# A helical minibinder against a putative pre-16S rRNA nuclease

The surface that this binder covers on its target, a putative pre-16S rRNA nuclease from Pseudomonadota, centres on a helix with a largely nonpolar exposed face. Acidic side chains lie along one side, and neighbouring strands and loops form the rim. All structures and binding effects described here are computed, and none has been measured.

Target sequence: MPISNPEQLPTTGKIIAFDVGSKTVGLALSDKSRTIASPLKTLKREKWTKDKEIIRQIIEKELVTCAVVGLPLNMMGEETPQTKSCISFAMNVEEAMGIPVLLWDERLSTVSATNALFEQRQGRQTRASKKDIKAQVDSVAAAIFLQAVLEGLRFRGGF

Starting binder, 82 residues: SEEEGLRALLEYLRRNRDDPAIRAAFRSSPSPMEFVLRALRIFVRRNADDPEIVRAALDLYRALIRPGGEPMVRQIYRVVAQ

Predicted structure:
Amino acid sequence: MPISNPEQLPTTGKIIAFDVGSKTVGLALSDKSRTIASPLKTLKREKWTKDKEIIRQIIEKELVTCAVVGLPLNMMGEETPQTKSCISFAMNVEEAMGIPVLLWDERLSTVSATNALFEQRQGRQTRASKKDIKAQVDSVAAAIFLQAVLEGLRFRGGF
Amino acid sequence: SEEEGLRALLEYLRRNRDDPAIRAAFRSSPSPMEFVLRALRIFVRRNADDPEIVRAALDLYRALIRPGGEPMVRQIYRVVAQ
Repeated sequence: MPISNPEQLPTTGKIIAFDVGSKTVGLALSDKSRTIASPLKTLKREKWTKDKEIIRQIIEKELVTCAVVGLPLNMMGEETPQTKSCISFAMNVEEAMGIPVLLWDERLSTVSATNALFEQRQGRQTRASKKDIKAQVDSVAAAIFLQAVLEGLRFRGGF
Repeated sequence: SEEEGLRALLEYLRRNRDDPAIRAAFRSSPSPMEFVLRALRIFVRRNADDPEIVRAALDLYRALIRPGGEPMVRQIYRVVAQ
């Protein structure tokens, strides 16, 4: 079962983030030190049996030890169809990959603020064509999401 | 460029500071950085059809997370805090 307590996550290895949409999934990875998040790719959703093999290869290649999926509740804290889709995706990843999956409530924060520490990171840094940038929207959003999670985790294990 | 991204996000927030999603992100974020990242993600999602905006947002993102990004974080944060 996906977790909501960040203290249950392994402390080593990379984190992968999934920004789950109806037709696409944005993927982002942390570095090994869990300091910087970078866009990885946008996956066009097909059948889970096909999608899971792509995700498995990434997890194995990058030595990912846990994942995070955003939990898009409405303003009243209620689940919507999108919320249920995100939970279902997280359950599928946990079952297929055997890694813990953290559901991150995007409405709430329990961590006190401090300035983030930055390091220069060589990620995807080439100029991309307009078409390539549009195709990367979900991975960019996933990276921004993961960076916010890393900020939260750095402060006492986050939420 | 990061400057293009900054200008675009500032303009977006000035025009949309009463947007419920922006206000919710502001109230629930424990730090200016977390708010700015969440606001940037909202901005990217709502302008996903414009590849120049998405490119500029990525440039801004990279500038925000590296050393020296703190003044831009505060500049963005102040637009909504006022």

The starting binder engages the target through its helices 3 and 4. Its Leu37, Leu40, Val54 and Leu58 lie along the target helix between Val137 and Ala148, while its Arg41 and Arg45 form salt bridges with the target's acidic cluster of Asp19, Glu106 and Asp138. Each variant edits the binder and is compared with the running best, initially this design.

## Helix 4 and the periphery

L58F+Y61F is predicted to bind much better and becomes the running best. The binder's Phe58 keeps the leucine's contact with target Val140 and also reaches Pro39. Binder Phe61 gives up the tyrosine's hydrogen bonds to target Gln147 and the Ala37 backbone, but adds Ala143 to its packing against Ile144 and Gln147. Nonpolar rings seem to suit this face, although the gain cannot be assigned to either edit.

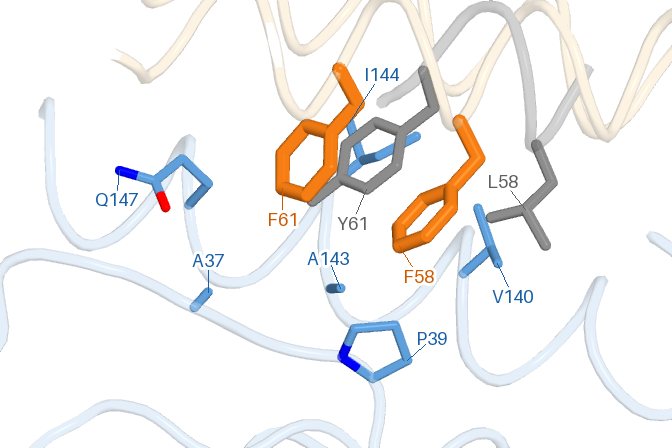
L58F+Y61F, with old side chains in gray, new ones in orange and target residues, including Pro39, Val140, Ala143 and Ile144, in blue. These views use one predicted model apiece and draw its polar contacts as dashes; only those that persist from model to model count as bonds in the text.

F61Y+P71R is predicted to be severely damaging. It restores the hydroxyl to the ring beside target Ala143 and Ile144, and replaces a helix 5 proline that has no consistent target contact. The variant cannot be placed reliably on the target, so no new contacts are available to explain the loss.

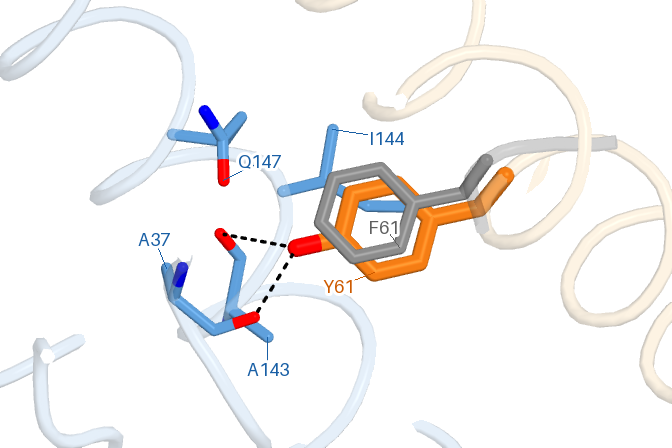
F61Y beside target Ala37, Ala143, Ile144 and Gln147.

P20R+M33G is predicted to bind much worse. In the running best, Pro20 of helix 2 rests against target Met75, and Met33 of helix 3 against target Glu151. The variant has no dependable binding orientation. Glycine removes a side chain and may loosen the helix, while arginine puts charge at a nonpolar contact, so either could be responsible.

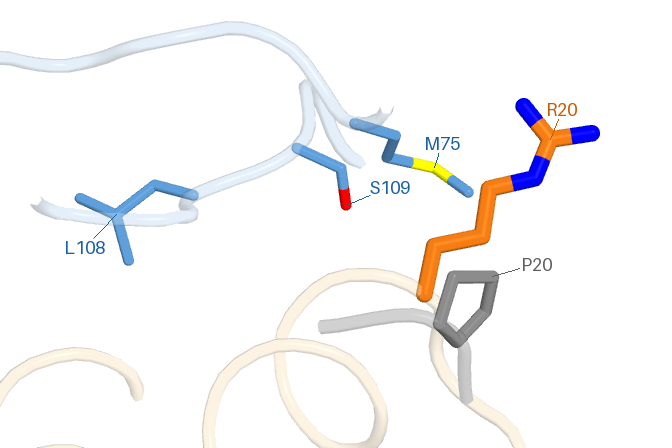
P20R near target Met75, Leu108 and Ser109.

For S31F+R38Y, the prediction is much worse binding. The binder's loop residue 31 meets target Phe155 as either serine or phenylalanine. Binder Arg38 only grazes target Asp105 and Ala148, whereas the tyrosine presses against Ser109 and Ala148. The binder moves and its Pro30 leaves target Phe155, suggesting that the added bulk is accommodated at the expense of the overall fit.

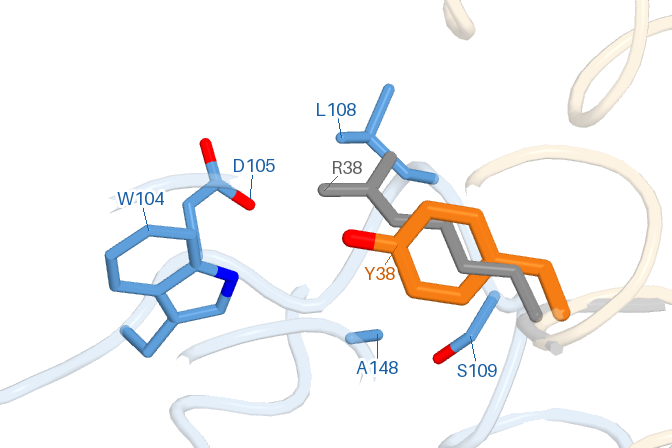
R38Y among target Trp104, Asp105, Leu108, Ser109 and Ala148.

A21E+F58Q is predicted to be damaging. Binder Ala21 sits against target Leu108, but glutamate only brushes Leu108 and Ser109. Binder Gln58 keeps target Val140 and hydrogen-bonds to Gln136, yet loses the ring's contact with Pro39, and the binder shifts. The new hydrogen bond apparently does not repay the cost of making two nonpolar contacts polar.

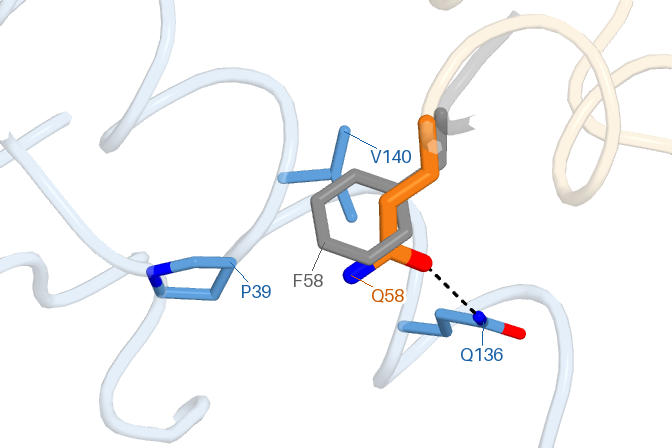
F58Q with target Pro39, Gln136 and Val140.

## The face formed by helices 3 and 4

M33K+I65M is predicted to be advantageous, and both edits are carried forward. Binder Lys33 lies against target Glu151 as methionine did, adding a complementary charge without a modelled salt bridge. Binder Met65 retains target Gln147 but loses Ile36. As the binder resettles, its Arg38 hydrogen-bonds to the target's Asp105 backbone, its Arg41 trades packing against target Ala141 for Glu106, and its Arg45 reaches target Val111. The benefit may come from this repositioning as much as from either new side chain.

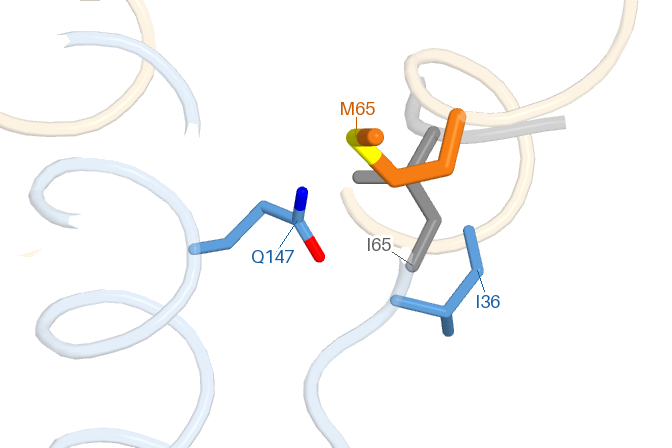
I65M next to target Ile36 and Gln147.

R41M+R46F is predicted to bind far worse. Methionine at binder position 41 preserves packing against target Ile144 and Phe145, but forfeits the salt bridges to Asp19 and Glu106 and a hydrogen bond to the Ala141 backbone. Binder Phe46 loses the arginine's hydrogen bond to target Thr114 and only skims that residue and Phe118. Removing a positive partner from the acidic cluster is a likely cause, though it is not tested alone.

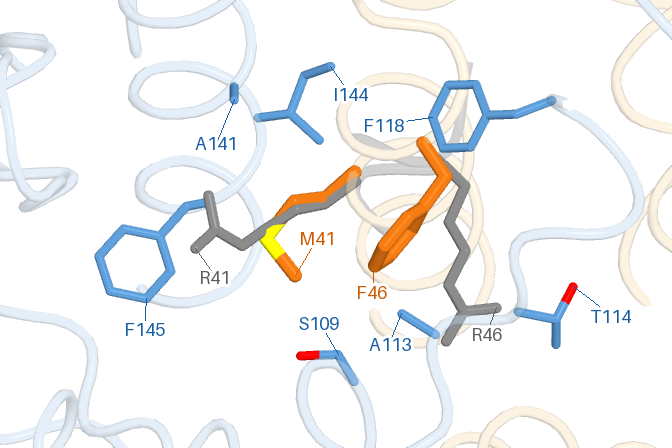
R41M+R46F with target Thr114, Phe118, Ala141, Ile144 and Phe145.

P30G+M65K is predicted to be highly damaging. Before the edits, binder Pro30 contacts target Phe155 and binder Met65 contacts target Gln147. Afterwards, no trustworthy arrangement of the complex emerges. Glycine may slacken a loop that proline holds in shape, but this variant cannot separate that effect from the new charge.

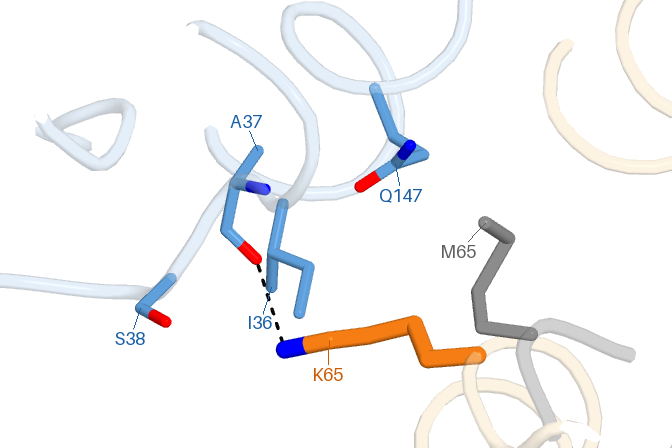
M65K beside target Ile36, Ala37, Ser38 and Gln147.

V44L+I53Y is predicted to be tolerated, with no clear gain, and is not kept. Binder Val44 scarcely reaches target Val137 and Ile144, while the longer leucine settles against Val137, Val140 and Ala141. Binder position 53 makes no lasting target contact in either form. Gains and losses elsewhere may cancel: the binder's Arg45, for example, gains a salt bridge to target Asp138 but leaves Val111.

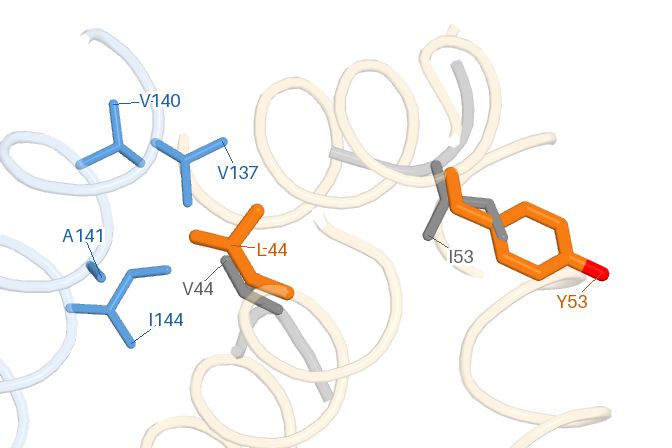
V44L+I53Y with target Val137, Val140, Ala141 and Ile144.

V44L+P51E leaves predicted binding about the same, so the running best stands. Binder Leu44 again reaches target Val137 and Ala141. At the start of helix 4, glutamate exchanges the proline's packing against target Ile133 for a hydrogen bond to Ser129. Closer packing at position 44 once more comes without a net benefit.

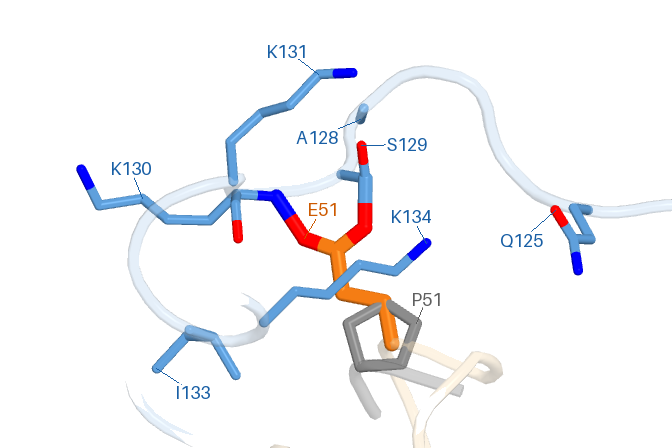
P51E near target Gln125, Ser129, Lys130, Ile133 and Lys134.

V44L+M65K is predicted to bind better and becomes the running best. Binder Leu44 makes its familiar contacts with target Val137 and Ala141. Binder Lys65 keeps target Gln147, regains Ile36 and hydrogen-bonds to the Ala37 backbone, a combination suited to a long aliphatic chain ending in an amine. Since the other Leu44 variants are neutral, the lysine probably contributes, perhaps jointly with the leucine. The result also makes glycine the likelier problem in P30G+M65K.

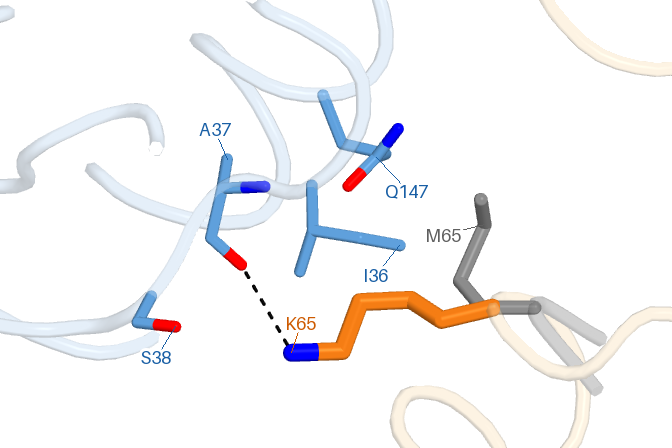
M65K with the target's Ile36, Ala37, Ser38 and Gln147.

K33A+P51E is predicted to be neutral and is not adopted. Alanine at binder position 33 still touches target Glu151, and glutamate at position 51 this time keeps the proline's contact with target Ile133. Neither the lysine's charge nor the proline's ring appears essential.

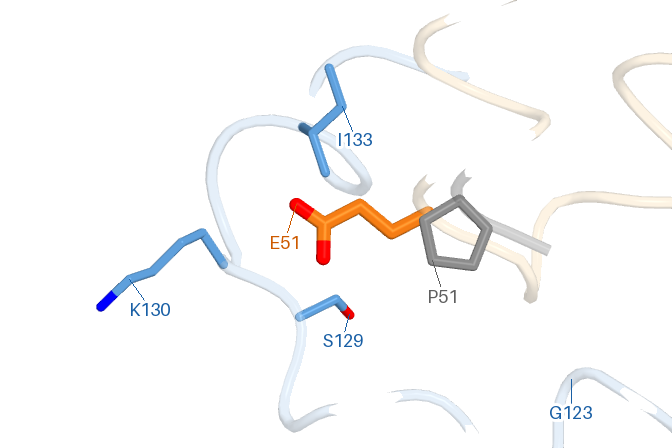
P51E alongside target Gly123, Ser129, Lys130 and Ile133.

## The turn after helix 3 and the surrounding contacts

R46F+D49Y is predicted to be strongly damaging. Binder Phe46 abandons the arginine's contact with target Ala113 and hardly reaches Leu117. In the binder's loop, Asp49 forms a salt bridge with target Arg124, which tyrosine replaces with packing against Arg121. The binder's Arg45 also comes close to the like-charged target Lys134, and its Arg38 loses the bond to the target backbone. Poorer charge pairing plausibly contributes to the loss.

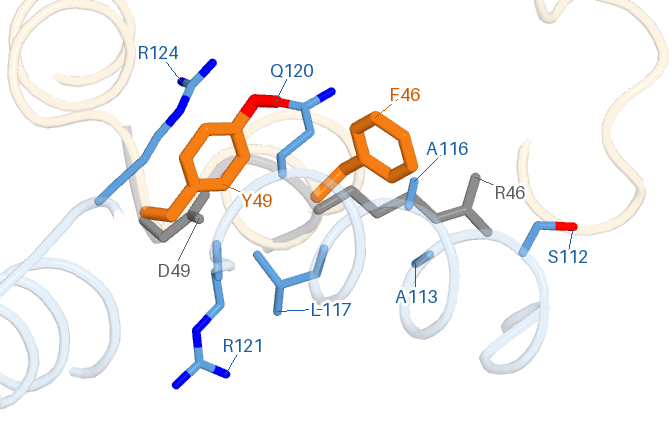
R46F+D49Y among target Ala113, Leu117, Arg121 and Arg124.

With R38Y+D49L, predicted binding is much worse. Binder Tyr38 swaps the hydrogen bond to the target's Asp105 backbone for one to Trp104, and lies against Leu108 and Ala148. Binder Leu49 cannot pair with target Arg124. The binder shifts, drawing its Pro20, Ala21 and Glu34 away from their target partners. Tyr38 and the removal of Asp49 have now each appeared in two large losses, though neither is isolated.

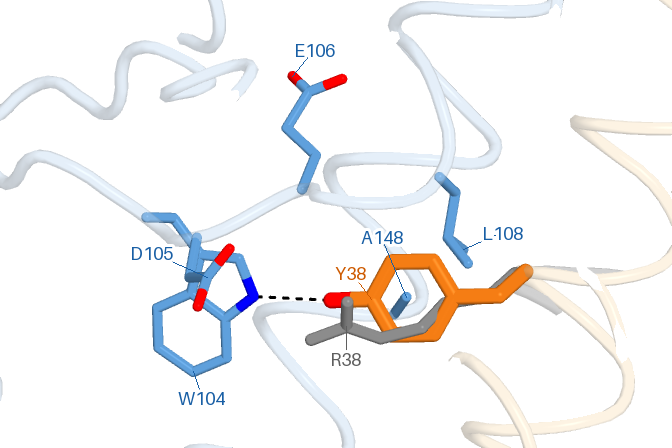
R38Y with target Trp104, Asp105, Glu106, Leu108 and Ala148.

A56G+F61Y is predicted to bind worse. Binder Tyr61 hydrogen-bonds to the backbones of target Ala37 and Ala143, but loses the phenylalanine's packing against Gln147. Binder position 56 makes no persistent target contact, although glycine could weaken helix 4. Each comparison at position 61 favors the design carrying phenylalanine, perhaps because stripping water from the hydroxyl costs more than its hydrogen bonds return.

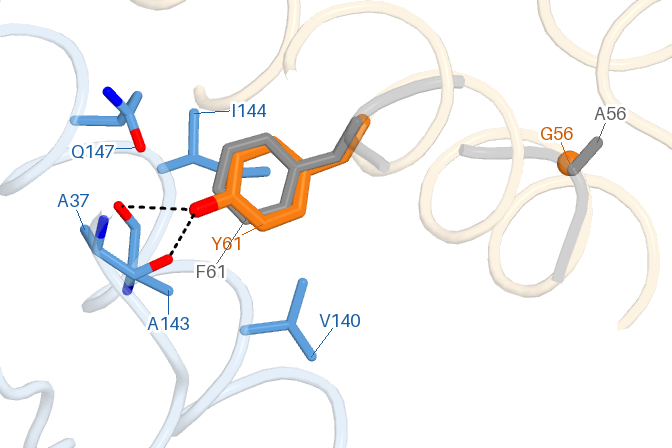
A56G+F61Y with target Ala37, Ala143, Ile144 and Gln147.

A21S+E34D is predicted to be very damaging. Binder Ala21 rests on target Leu108 and binder Glu34 on target Ala148, whereas serine and aspartate make only glancing contacts there. Both edits are chemically conservative, but an added hydroxyl and a side chain shorter by one carbon may together be enough to undo this packing.

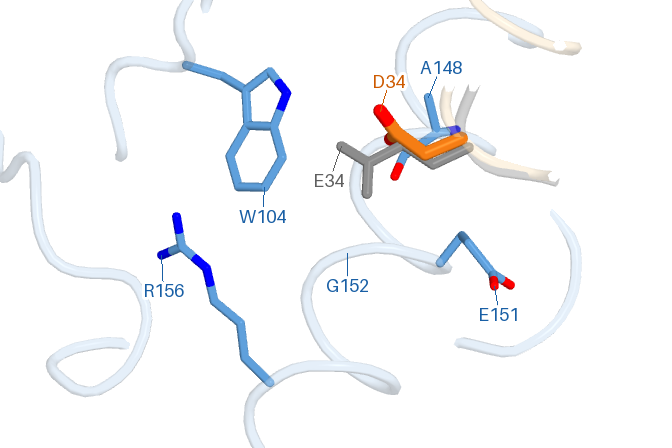
E34D near target Trp104, Ala148, Glu151 and Gly152.

P20I+R46T is predicted to be tolerated, leaving the running best unchanged. Binder Ile20 contacts target Leu108 in place of Met75, while binder Thr46 has only a light touch on target Ala113 and Ala116. The binder's Arg38 loses its backbone hydrogen bond, but its Glu11 and Phe43 gain target Leu117 and its Asp50 pairs with target Arg121, possibly in compensation. Arginine at position 46 therefore seems replaceable.

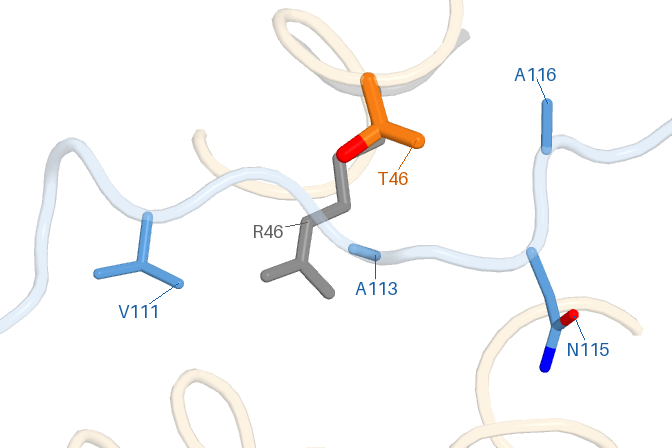
R46T beside target Val111, Ala113, Asn115 and Ala116.

R45V+P51V is predicted to bind much worse. In the running best, Arg45 bridges target Asp19 and Asp138 and lies over Ala141, while the binder's Pro51 meets target Ile133. The variant's placement is too uncertain to describe. Valine cannot form those salt bridges, and position 51 has accepted glutamate, so the missing arginine is the more probable cause.

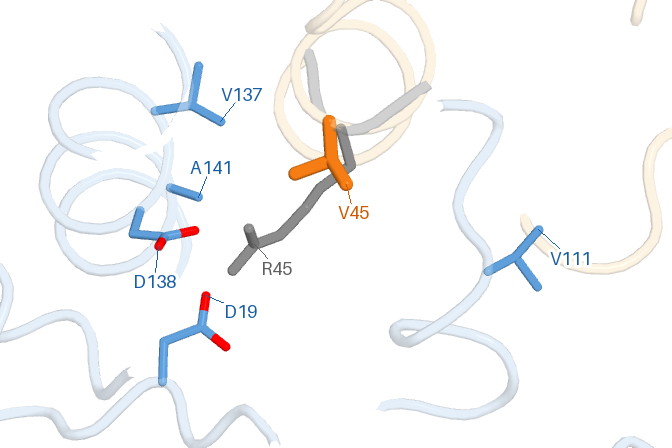
R45V, laid onto the earlier design's pose, with target Asp19, Val111, Val137, Asp138 and Ala141.

## The interface as a whole

The best design overall carries M33K+V44L+L58F+Y61F+I65K. It is predicted to bind far better than the starting design, and its interface is modelled with confidence.

Final sequence: SEEEGLRALLEYLRRNRDDPAIRAAFRSSPSPKEFVLRALRIFLRRNADDPEIVRAAFDLFRALKRPGGEPMVRQIYRVVAQ

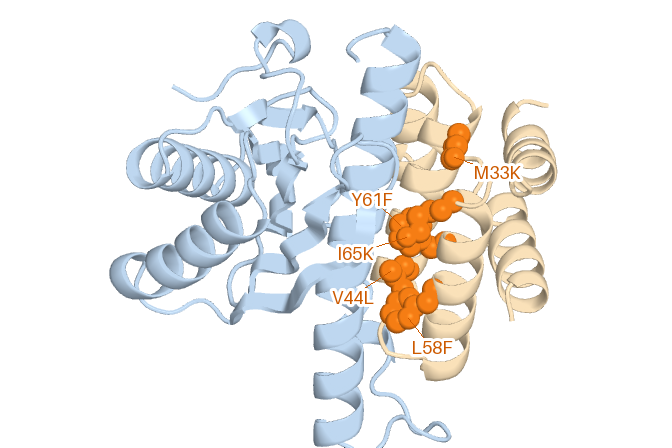
The final complex, with the target in pale blue, the binder in pale orange and side chains that differ from the start as orange spheres.

The predictions favor a binder that covers the target helix from Val137 to Ala148 with nonpolar side chains, here leucines at positions 37, 40 and 44 and phenylalanines at 58 and 61. Beside that strip they favor complementary charges, with binder Arg41 and Arg45 facing the acidic cluster and binder Asp49 facing target Arg124. Position 65 appears to suit lysine, which both packs and donates a hydrogen bond. At the rim, the favored design keeps its small Ala21, its rigid Pro30 and the reach of its Glu34, while positions 20, 33, 46 and 51 accept some substitutions.

Because the edits come in pairs, the cautions are inferences. The predictions disfavor uncharged residues at binder positions 41, 45 and 49, glycine at 30, 33 or 56, tyrosine at 38 or 61, phenylalanine at 46, and polar residues at 21 or 58. On this surface, they favor preserving nonpolar packing and salt bridges over trading them for new hydrogen bonds.